User: The target is a DUF2507 domain-containing protein from Bacillota.

Target sequence: MKNLYQTVMSDAAGAPYLPQLIIRDALIPELLGDDKGAIGYWAGKSLARKFPLGNPKDAAIFFQQVGFGTLTLLKQTGEMTRWQLSGEPVKFRKQLKADNDFTLEAGFLAEMMAQQLGISAEAELVETSRKLRDQAVTFDVYTDPSDVIPDYDAPTPLDVIAPDTPETPDTPQQSK

Starting minibinder: SKKEIIEKIEKAIGLLRAAEMVEAMFNNYVAAQGKPAKKLTLKSFYKVYNKLIDKAIKLLEEAKEEAKKQ

Backbone model:
Amino acid sequence: MKNLYQTVMSDAAGAPYLPQLIIRDALIPELLGDDKGAIGYWAGKSLARKFPLGNPKDAAIFFQQVGFGTLTLLKQTGEMTRWQLSGEPVKFRKQLKADNDFTLEAGFLAEMMAQQLGISAEAELVETSRKLRDQAVTFDVYTDPSDVIPDYDAPTPLDVIAPDTPETPDTPQQSK
Amino acid sequence: SKKEIIEKIEKAIGLLRAAEMVEAMFNNYVAAQGKPAKKLTLKSFYKVYNKLIDKAIKLLEEAKEEAKKQ
Repeated sequence: MKNLYQTVMSDAAGAPYLPQLIIRDALIPELLGDDKGAIGYWAGKSLARKFPLGNPKDAAIFFQQVGFGTLTLLKQTGEMTRWQLSGEPVKFRKQLKADNDFTLEAGFLAEMMAQQLGISAEAELVETSRKLRDQAVTFDVYTDPSDVIPDYDAPTPLDVIAPDTPETPDTPQQSK
Repeated sequence: SKKEIIEKIEKAIGLLRAAEMVEAMFNNYVAAQGKPAKKLTLKSFYKVYNKLIDKAIKLLEEAKEEAKKQ
């Protein structure tokens, strides 16, 4: 296996991502071992409580700012929303083959949607099309409208600071 | 071999400690919400938690079978 430094720094786009990748794909696996994915999902939920986001547009901006990648909404039904994450950090992490651990992002998306919708939400990583498998990951976030979180006091969303805004839908397919 | 048995036991202990950490993080998440976890979230937690426990049990059973061969 090609080491992390050579994989990232041999690519012209790699240098801005090296600090994040050292922490996430070298240090964290050393601390948590083989089970980092299970731990990462719940850590992602906790992270979303610390960085609350009010809408899908702000989520896409935030994901680029923190270096998770380019977040795209692919599909939305009444009980499922499909998100895709792509871009350079996803490509690097897949090249490293460090378990393809995107459970942090999955947990983050689940809690973010629970905050925005006021209902329970849980996410799964799902199969990405063969054509995109090396450059993207796909998440299905399931919501249960009968599972309302009563008196949920969602934290005040961040005032996301951005020079440009990515294209995202303004609201999920679910009614308020 | 004795080494193989010890390695399986050590990996099982690691999985059990990961299960403890997942449970602690789940409890902190529920506490931060101030409400009991709902059906969907409980299902998601137990799916992960039980998988870690089942993997640990499988490793311990394999170590036991290897020990019978010694």

All structures here, and all effects of mutations on binding, are computed rather than measured.

What happens with histidine in place of the binder's Val48?

Reply: Val48, on helix 2, rests against the target's Ala38. Computed binding goes up sharply, and this mutant becomes the best design so far. Histidine keeps that contact, reaches target Tyr41 and hydrogen-bonds to target Trp42. Its ring probably suits the site by combining a flat packing surface with polar nitrogens.

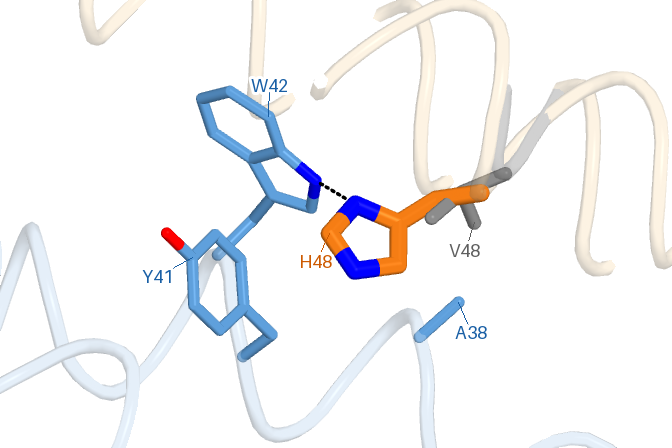
Histidine (orange) in place of Val48 (gray), with target Ala38, Tyr41 and Trp42 in blue. These views use one predicted model apiece and draw its polar contacts as dashes; some don't hold up in repeat predictions, and the text doesn't count them.

User: Building on that, what about asparagine in place of Tyr29, glutamate in place of Thr41 and aspartate in place of His48?

Reply: Tyr29, on helix 1, touches target Trp42 and hydrogen-bonds to target Lys45 and Glu111. On helix 2, Thr41 bonds to target Glu122, and His48 sits as just described. The mutant is far less likely to bind, by the model. Asn29 bonds to the target's Ser46 and Trp42 backbone, Asp48 loses target Tyr41, and Glu41 pairs with target Lys45 but lies near Glu122. Charge repulsion and lost packing may both contribute.

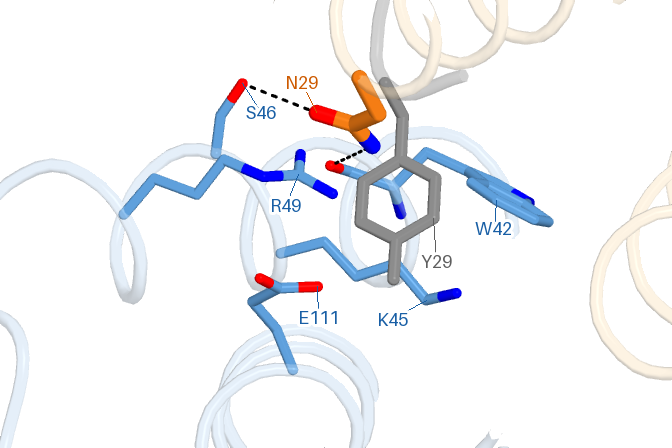
Asparagine in place of Tyr29, with target Trp42, Lys45, Ser46 and Glu111.

User: And isoleucine in place of Leu15, lysine in place of Ser44 and glutamine in place of Lys47?

Reply: Leu15, on helix 1, has no lasting contact. On helix 2, Ser44 hydrogen-bonds to target Glu122 and Lys47 forms a salt bridge with target Glu124. The combination is predicted to be beneficial, and all three mutations carry forward. Ile15 meets target Asp35, while Gln47 only grazes Glu124. Lys44 lies along the target's Tyr41, Trp42 and Glu122 and bonds to its Ala123 backbone, so its long reach may outweigh the lost salt bridge.

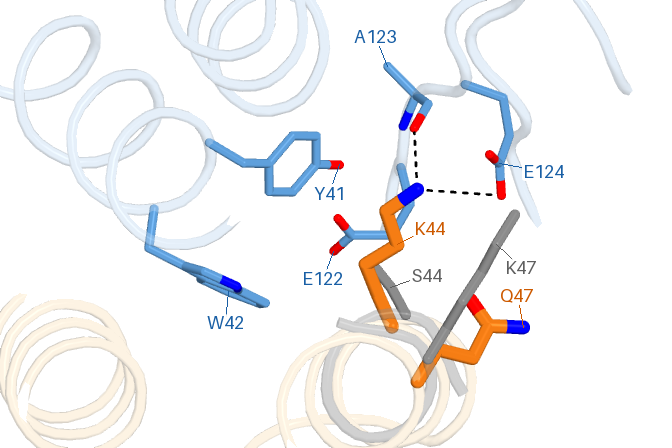
Lysine in place of Ser44 and glutamine in place of Lys47, with target Tyr41, Trp42, Glu122, Ala123 and Glu124.

User: What about glutamate in place of Phe26, isoleucine in place of Leu40 and leucine in place of Lys44?

Reply: Phe26, on helix 1, leans on target Trp42. Leu40, on helix 2, covers target Ser120, Ala121, Glu122 and Thr143, and Lys44 holds the target's Ala123 backbone. Computed binding goes down steeply, and the binder cannot be placed reliably. Leucine's side chain cannot hydrogen-bond, and glutamate is a poor stand-in for an aromatic ring, but either explanation is conjecture.

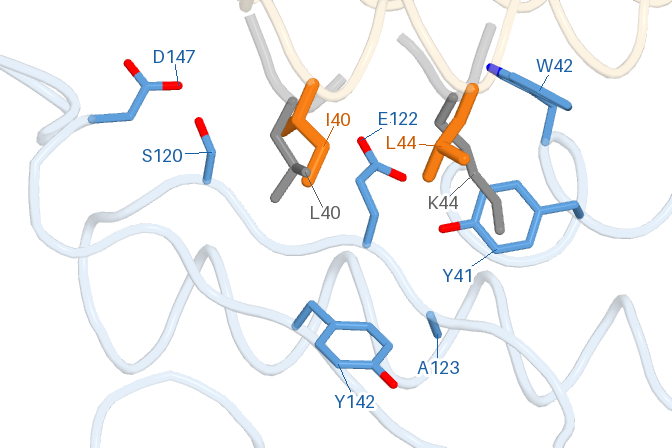
Isoleucine in place of Leu40 and leucine in place of Lys44, with target Tyr41, Trp42, Ser120 and Glu122.

User: How about valine in place of Phe26, lysine in place of Leu40 and tyrosine in place of Lys55?

Reply: Phe26 touches target Trp42, Leu40 covers the patch around target Glu122, and Lys55 on helix 2 pairs with target Asp35. This set is expected to hurt badly. No trustworthy bound arrangement emerges to explain why, though lost hydrophobic packing is plausible.

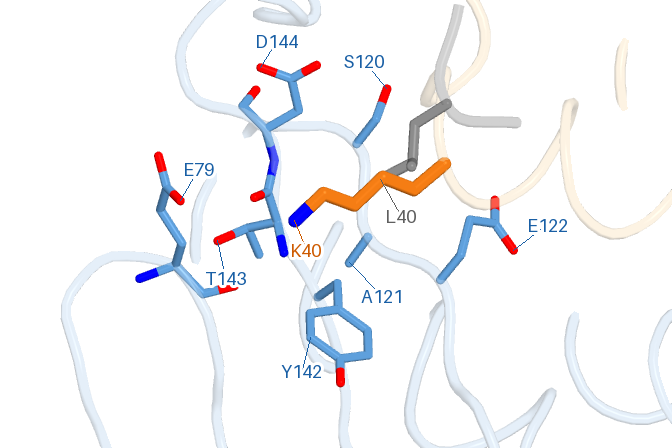
Lysine in place of Leu40, overlaid on the earlier design's pose, with target Ser120, Glu122, Thr143 and Asp144.

User: What does tyrosine in place of Thr41 do?

Reply: The binder's Thr41 sits against target Trp42 and hydrogen-bonds to target Glu122. This mutation alone is computed to be highly unfavorable. The tyrosine touches target Ser120 and Glu122 but loses both the bond and the Trp42 contact. The backbone bond from binder Lys39 to target Asp147 also disappears, suggesting that the ring is too bulky and shifts its neighbors.

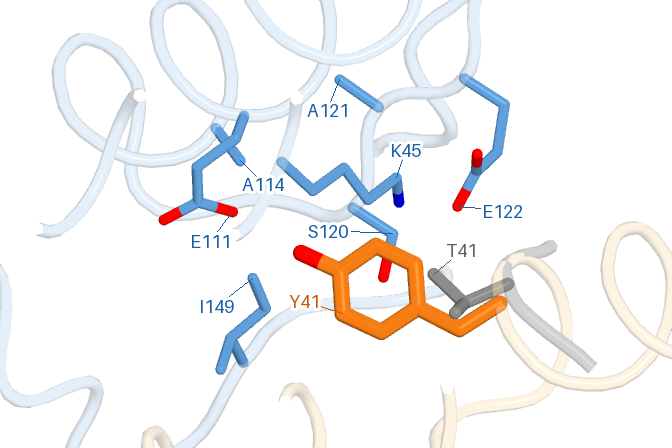
Tyrosine in place of Thr41, with target Lys45, Glu111, Ser120 and Glu122.

User: And lysine in place of Gln33?

Reply: Gln33, late in helix 1, contacts target Tyr152. The mutation is predicted to be neutral and is not kept. Lysine retains that contact and adds target Arg49, while binder Lys35 loses its bond to the target's Pro150 backbone. Touching another positive side chain probably offers little.

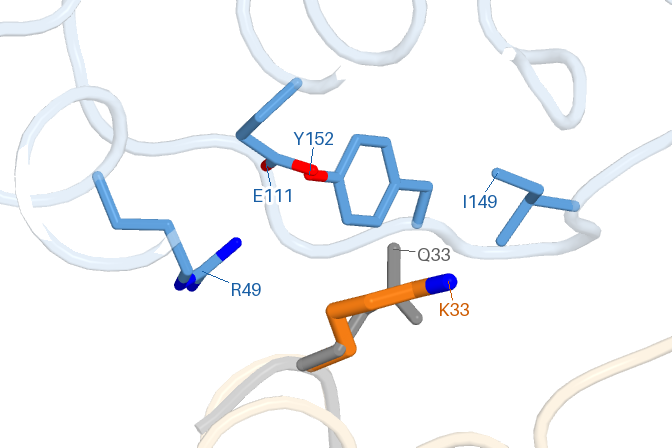
Lysine in place of Gln33, with target Arg49 and Tyr152.

User: What about arginine in place of Lys35, serine in place of Lys38 and valine in place of His48?

Reply: These lysines, in the binder's loop, bond to the target backbone at Pro150 and Val148, respectively. His48 engages target Ala38, Tyr41 and Trp42. By the model, this mutant is much less likely to bind. Arg35 pairs with target Asp147 and Ser38 bonds to target Ser120 and Asp147, but Val48 keeps only Ala38. Given histidine's earlier effect on its own, its removal probably explains much of the drop.

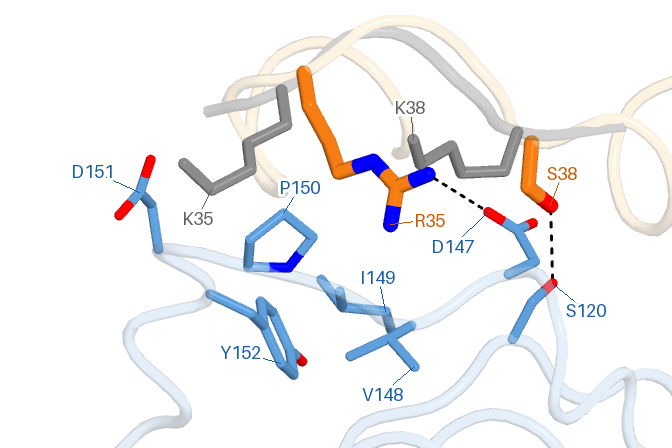
Serine in place of Lys38 and arginine in place of Lys35, with target Ser120, Asp147, Ile149 and Pro150.

User: How does histidine in place of Lys39 fare?

Reply: Lys39, at the start of helix 2, makes a backbone hydrogen bond to target Asp147. Computed binding stays about level, so the best design so far is unchanged. Histidine makes the same bond, which presumably depends little on the side chain.

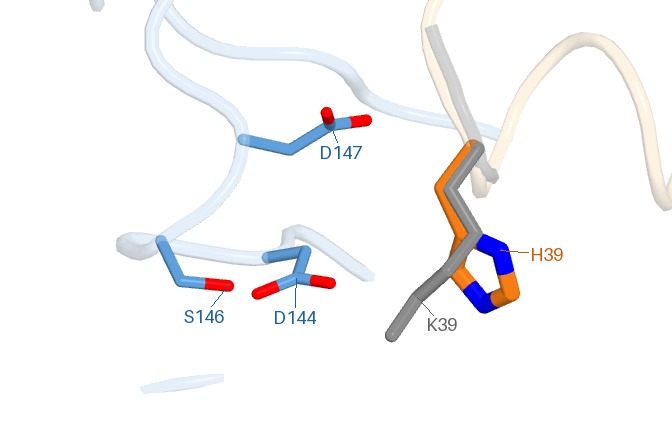
Histidine in place of Lys39, with target Asp144, Ser146 and Asp147.

User: And threonine in place of both Phe26 and Lys44, with phenylalanine in place of Gln47?

Reply: Phe26 meets target Trp42, Lys44 bonds to target Ala123, and Gln47 brushes target Glu124. Together the mutations are predicted to be deleterious. Both threonines still touch Trp42, but the Ala123 bond is gone and Phe47 finds no stable partner. Threonine may be too short to replace either the lysine or the ring.

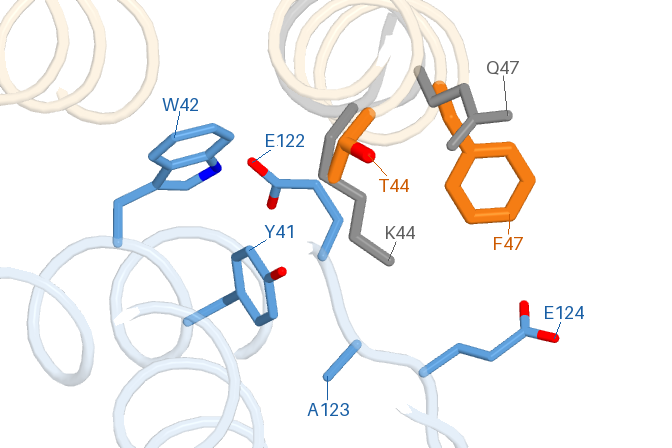
Threonine in place of Lys44 and phenylalanine in place of Gln47, with target Trp42, Glu122, Ala123 and Glu124.

User: What about leucine in place of Ile15, glutamate in place of Asn28 and asparagine in place of Tyr29?

Reply: All lie on helix 1. Ile15 touches target Asp35, Asn28 has no regular partner, and Tyr29 contacts target Trp42, Lys45, Arg49 and Glu111. The set is expected to help, and this mutant becomes the best design so far. Leu15 keeps the Asp35 contact, and Glu28 skims target Ser46 and Arg49. Asn29 stays against Trp42 and hydrogen-bonds to Lys45 and Glu111, while binder Gln33 gains a bond to Glu111. This polar network may explain the gain, though no mutation is isolated. Asn29 also appeared in a much poorer mutant, so its companions there may have been the trouble.

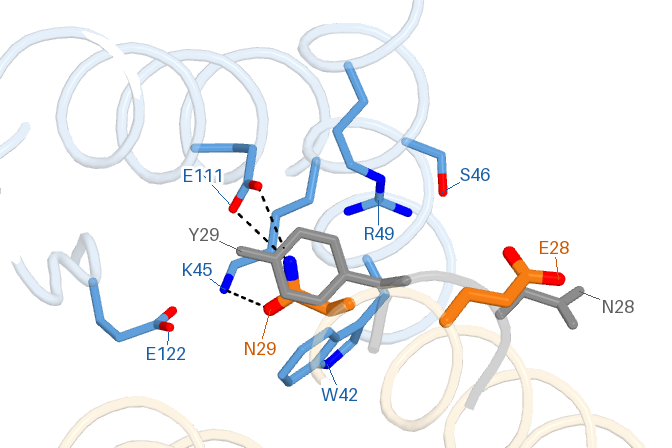
Asparagine in place of Tyr29 and glutamate in place of Asn28, with target Trp42, Lys45, Arg49 and Glu111.

User: What happens with valine in place of Phe45?

Reply: Phe45, on helix 2, presses against target Trp42. Computed binding goes down. Valine still reaches the tryptophan but probably covers it less well, and the binder's Asn29 and Gln33 lose their bonds to target Lys45 and Glu111, respectively.

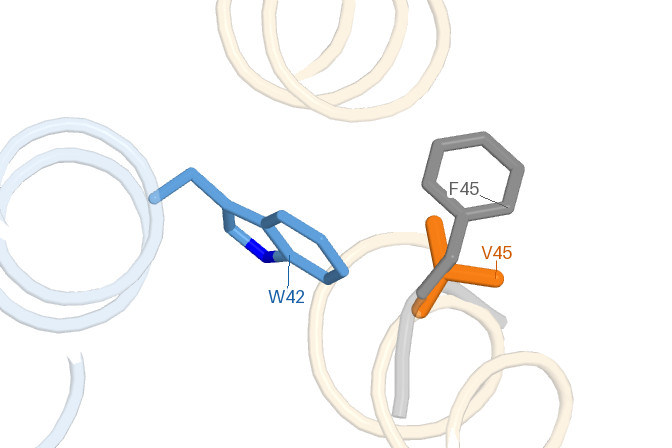
Valine in place of Phe45, with target Trp42.

User: And tryptophan in place of Ala18, isoleucine in place of Phe26 and asparagine in place of Leu40?

Reply: Ala18, on helix 1, touches target Ile39, Phe26 meets target Trp42, and Leu40 now lies on target Glu122, Thr143 and Asp144. The mutations are predicted to be strongly deleterious. The model settles on no dependable complex, so crowding at position 18 and lost packing at the other two are only possibilities.

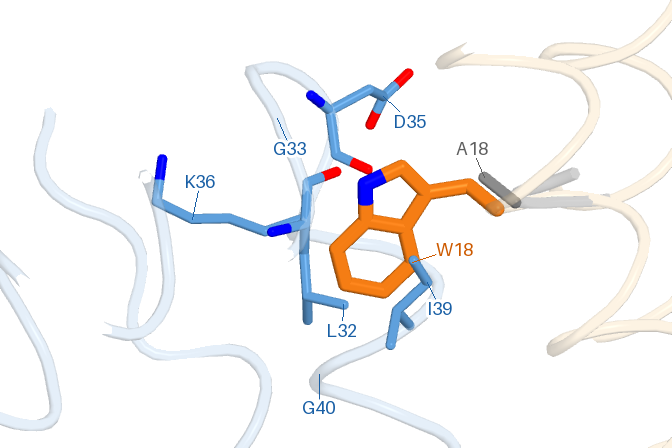
Tryptophan in place of Ala18, overlaid on the earlier design's pose, with target Leu32, Asp35 and Ile39.

User: How about serine in place of Met25, leucine in place of Lys38 and phenylalanine in place of Leu40?

Reply: Met25, on helix 1, spans target Ile39, Trp42 and Ala43. Lys38 contacts target Ser120, Asp147 and Ile149, and Leu40 covers its usual patch. This combination is computed to be very unfavorable. Leu38 keeps the same partners and Phe40 touches more of the target, including Tyr142, but Ser25 retains only Trp42. Losing methionine's hydrophobic reach, or the positive charge near Asp147, may outweigh the added contacts.

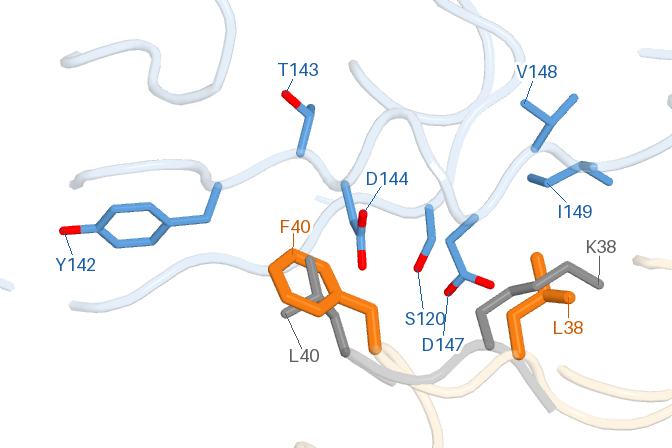
Phenylalanine in place of Leu40 and leucine in place of Lys38, with target Ser120, Tyr142, Asp147 and Ile149.

User: What about leucine in place of Phe26, alanine in place of Leu40 and glycine in place of Lys55?

Reply: Phe26 rests on target Trp42 and Leu40 on target Glu122, Thr143 and Asp144, while Lys55 now hardly reaches target Asp35. The model makes this mutant far less likely to bind. Leu26 still meets Trp42, Ala40 keeps only Glu122, and Gly55 has no steady partner. Binder Asn29 also loses target Trp42 and Lys45. Smaller side chains probably loosen the interface, and glycine may destabilize the helix.

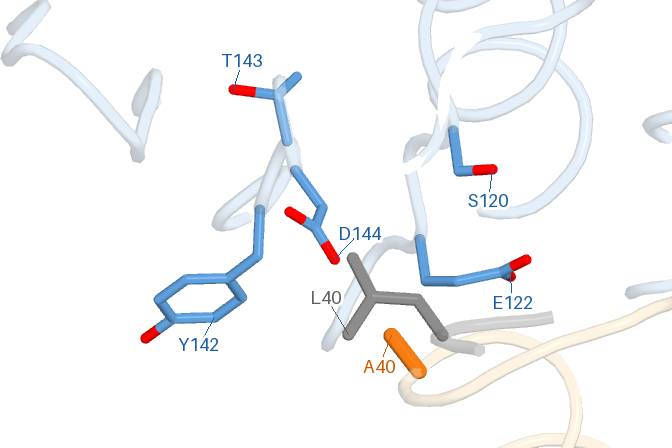
Alanine in place of Leu40, with target Glu122, Thr143 and Asp144.

User: Which design ranks highest overall?

Reply: The one carrying Glu28, Asn29, Lys44, Gln47 and His48, with position 15 back at leucine. By the model, it is far more likely to bind than the start.

Its sequence: SKKEIIEKIEKAIGLLRAAEMVEAMFNENVAAQGKPAKKLTLKKFYQHYNKLIDKAIKLLEEAKEEAKKQ

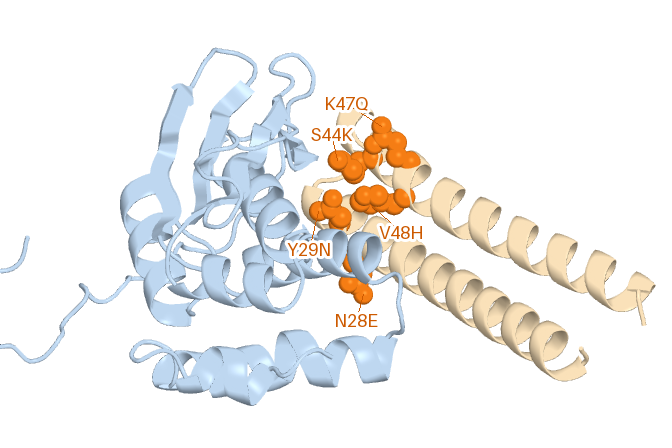
The whole final complex, with the target pale blue, the binder pale orange and side chains that differ from the start as orange spheres.

User: What does this target want from a binder?

Reply: The predictions favor surrounding the target's Trp42 and Ile39 with hydrophobic side chains, here the binder's Met21, Val22, Met25, Phe26 and Phe45. Around that core they favor well-placed hydrogen bonds: histidine at 48 to target Trp42, a small threonine at 41 to target Glu122, a long lysine at 44 to the target's Ala123 backbone, and asparagine at 29 to target Lys45 and Glu111. Leucine at 40 appears to suit the patch by target Thr143, while binder positions 33 and 39 each tolerate the substitution tried.

Single mutations argue against valine at binder position 45 or 48 and a bulky tyrosine at 41. Replacing Met25, Phe26, Leu40 or Lys44 also looks risky, though that evidence comes only from combined mutations. Extra contacts elsewhere should not be expected to make up for disturbing this core.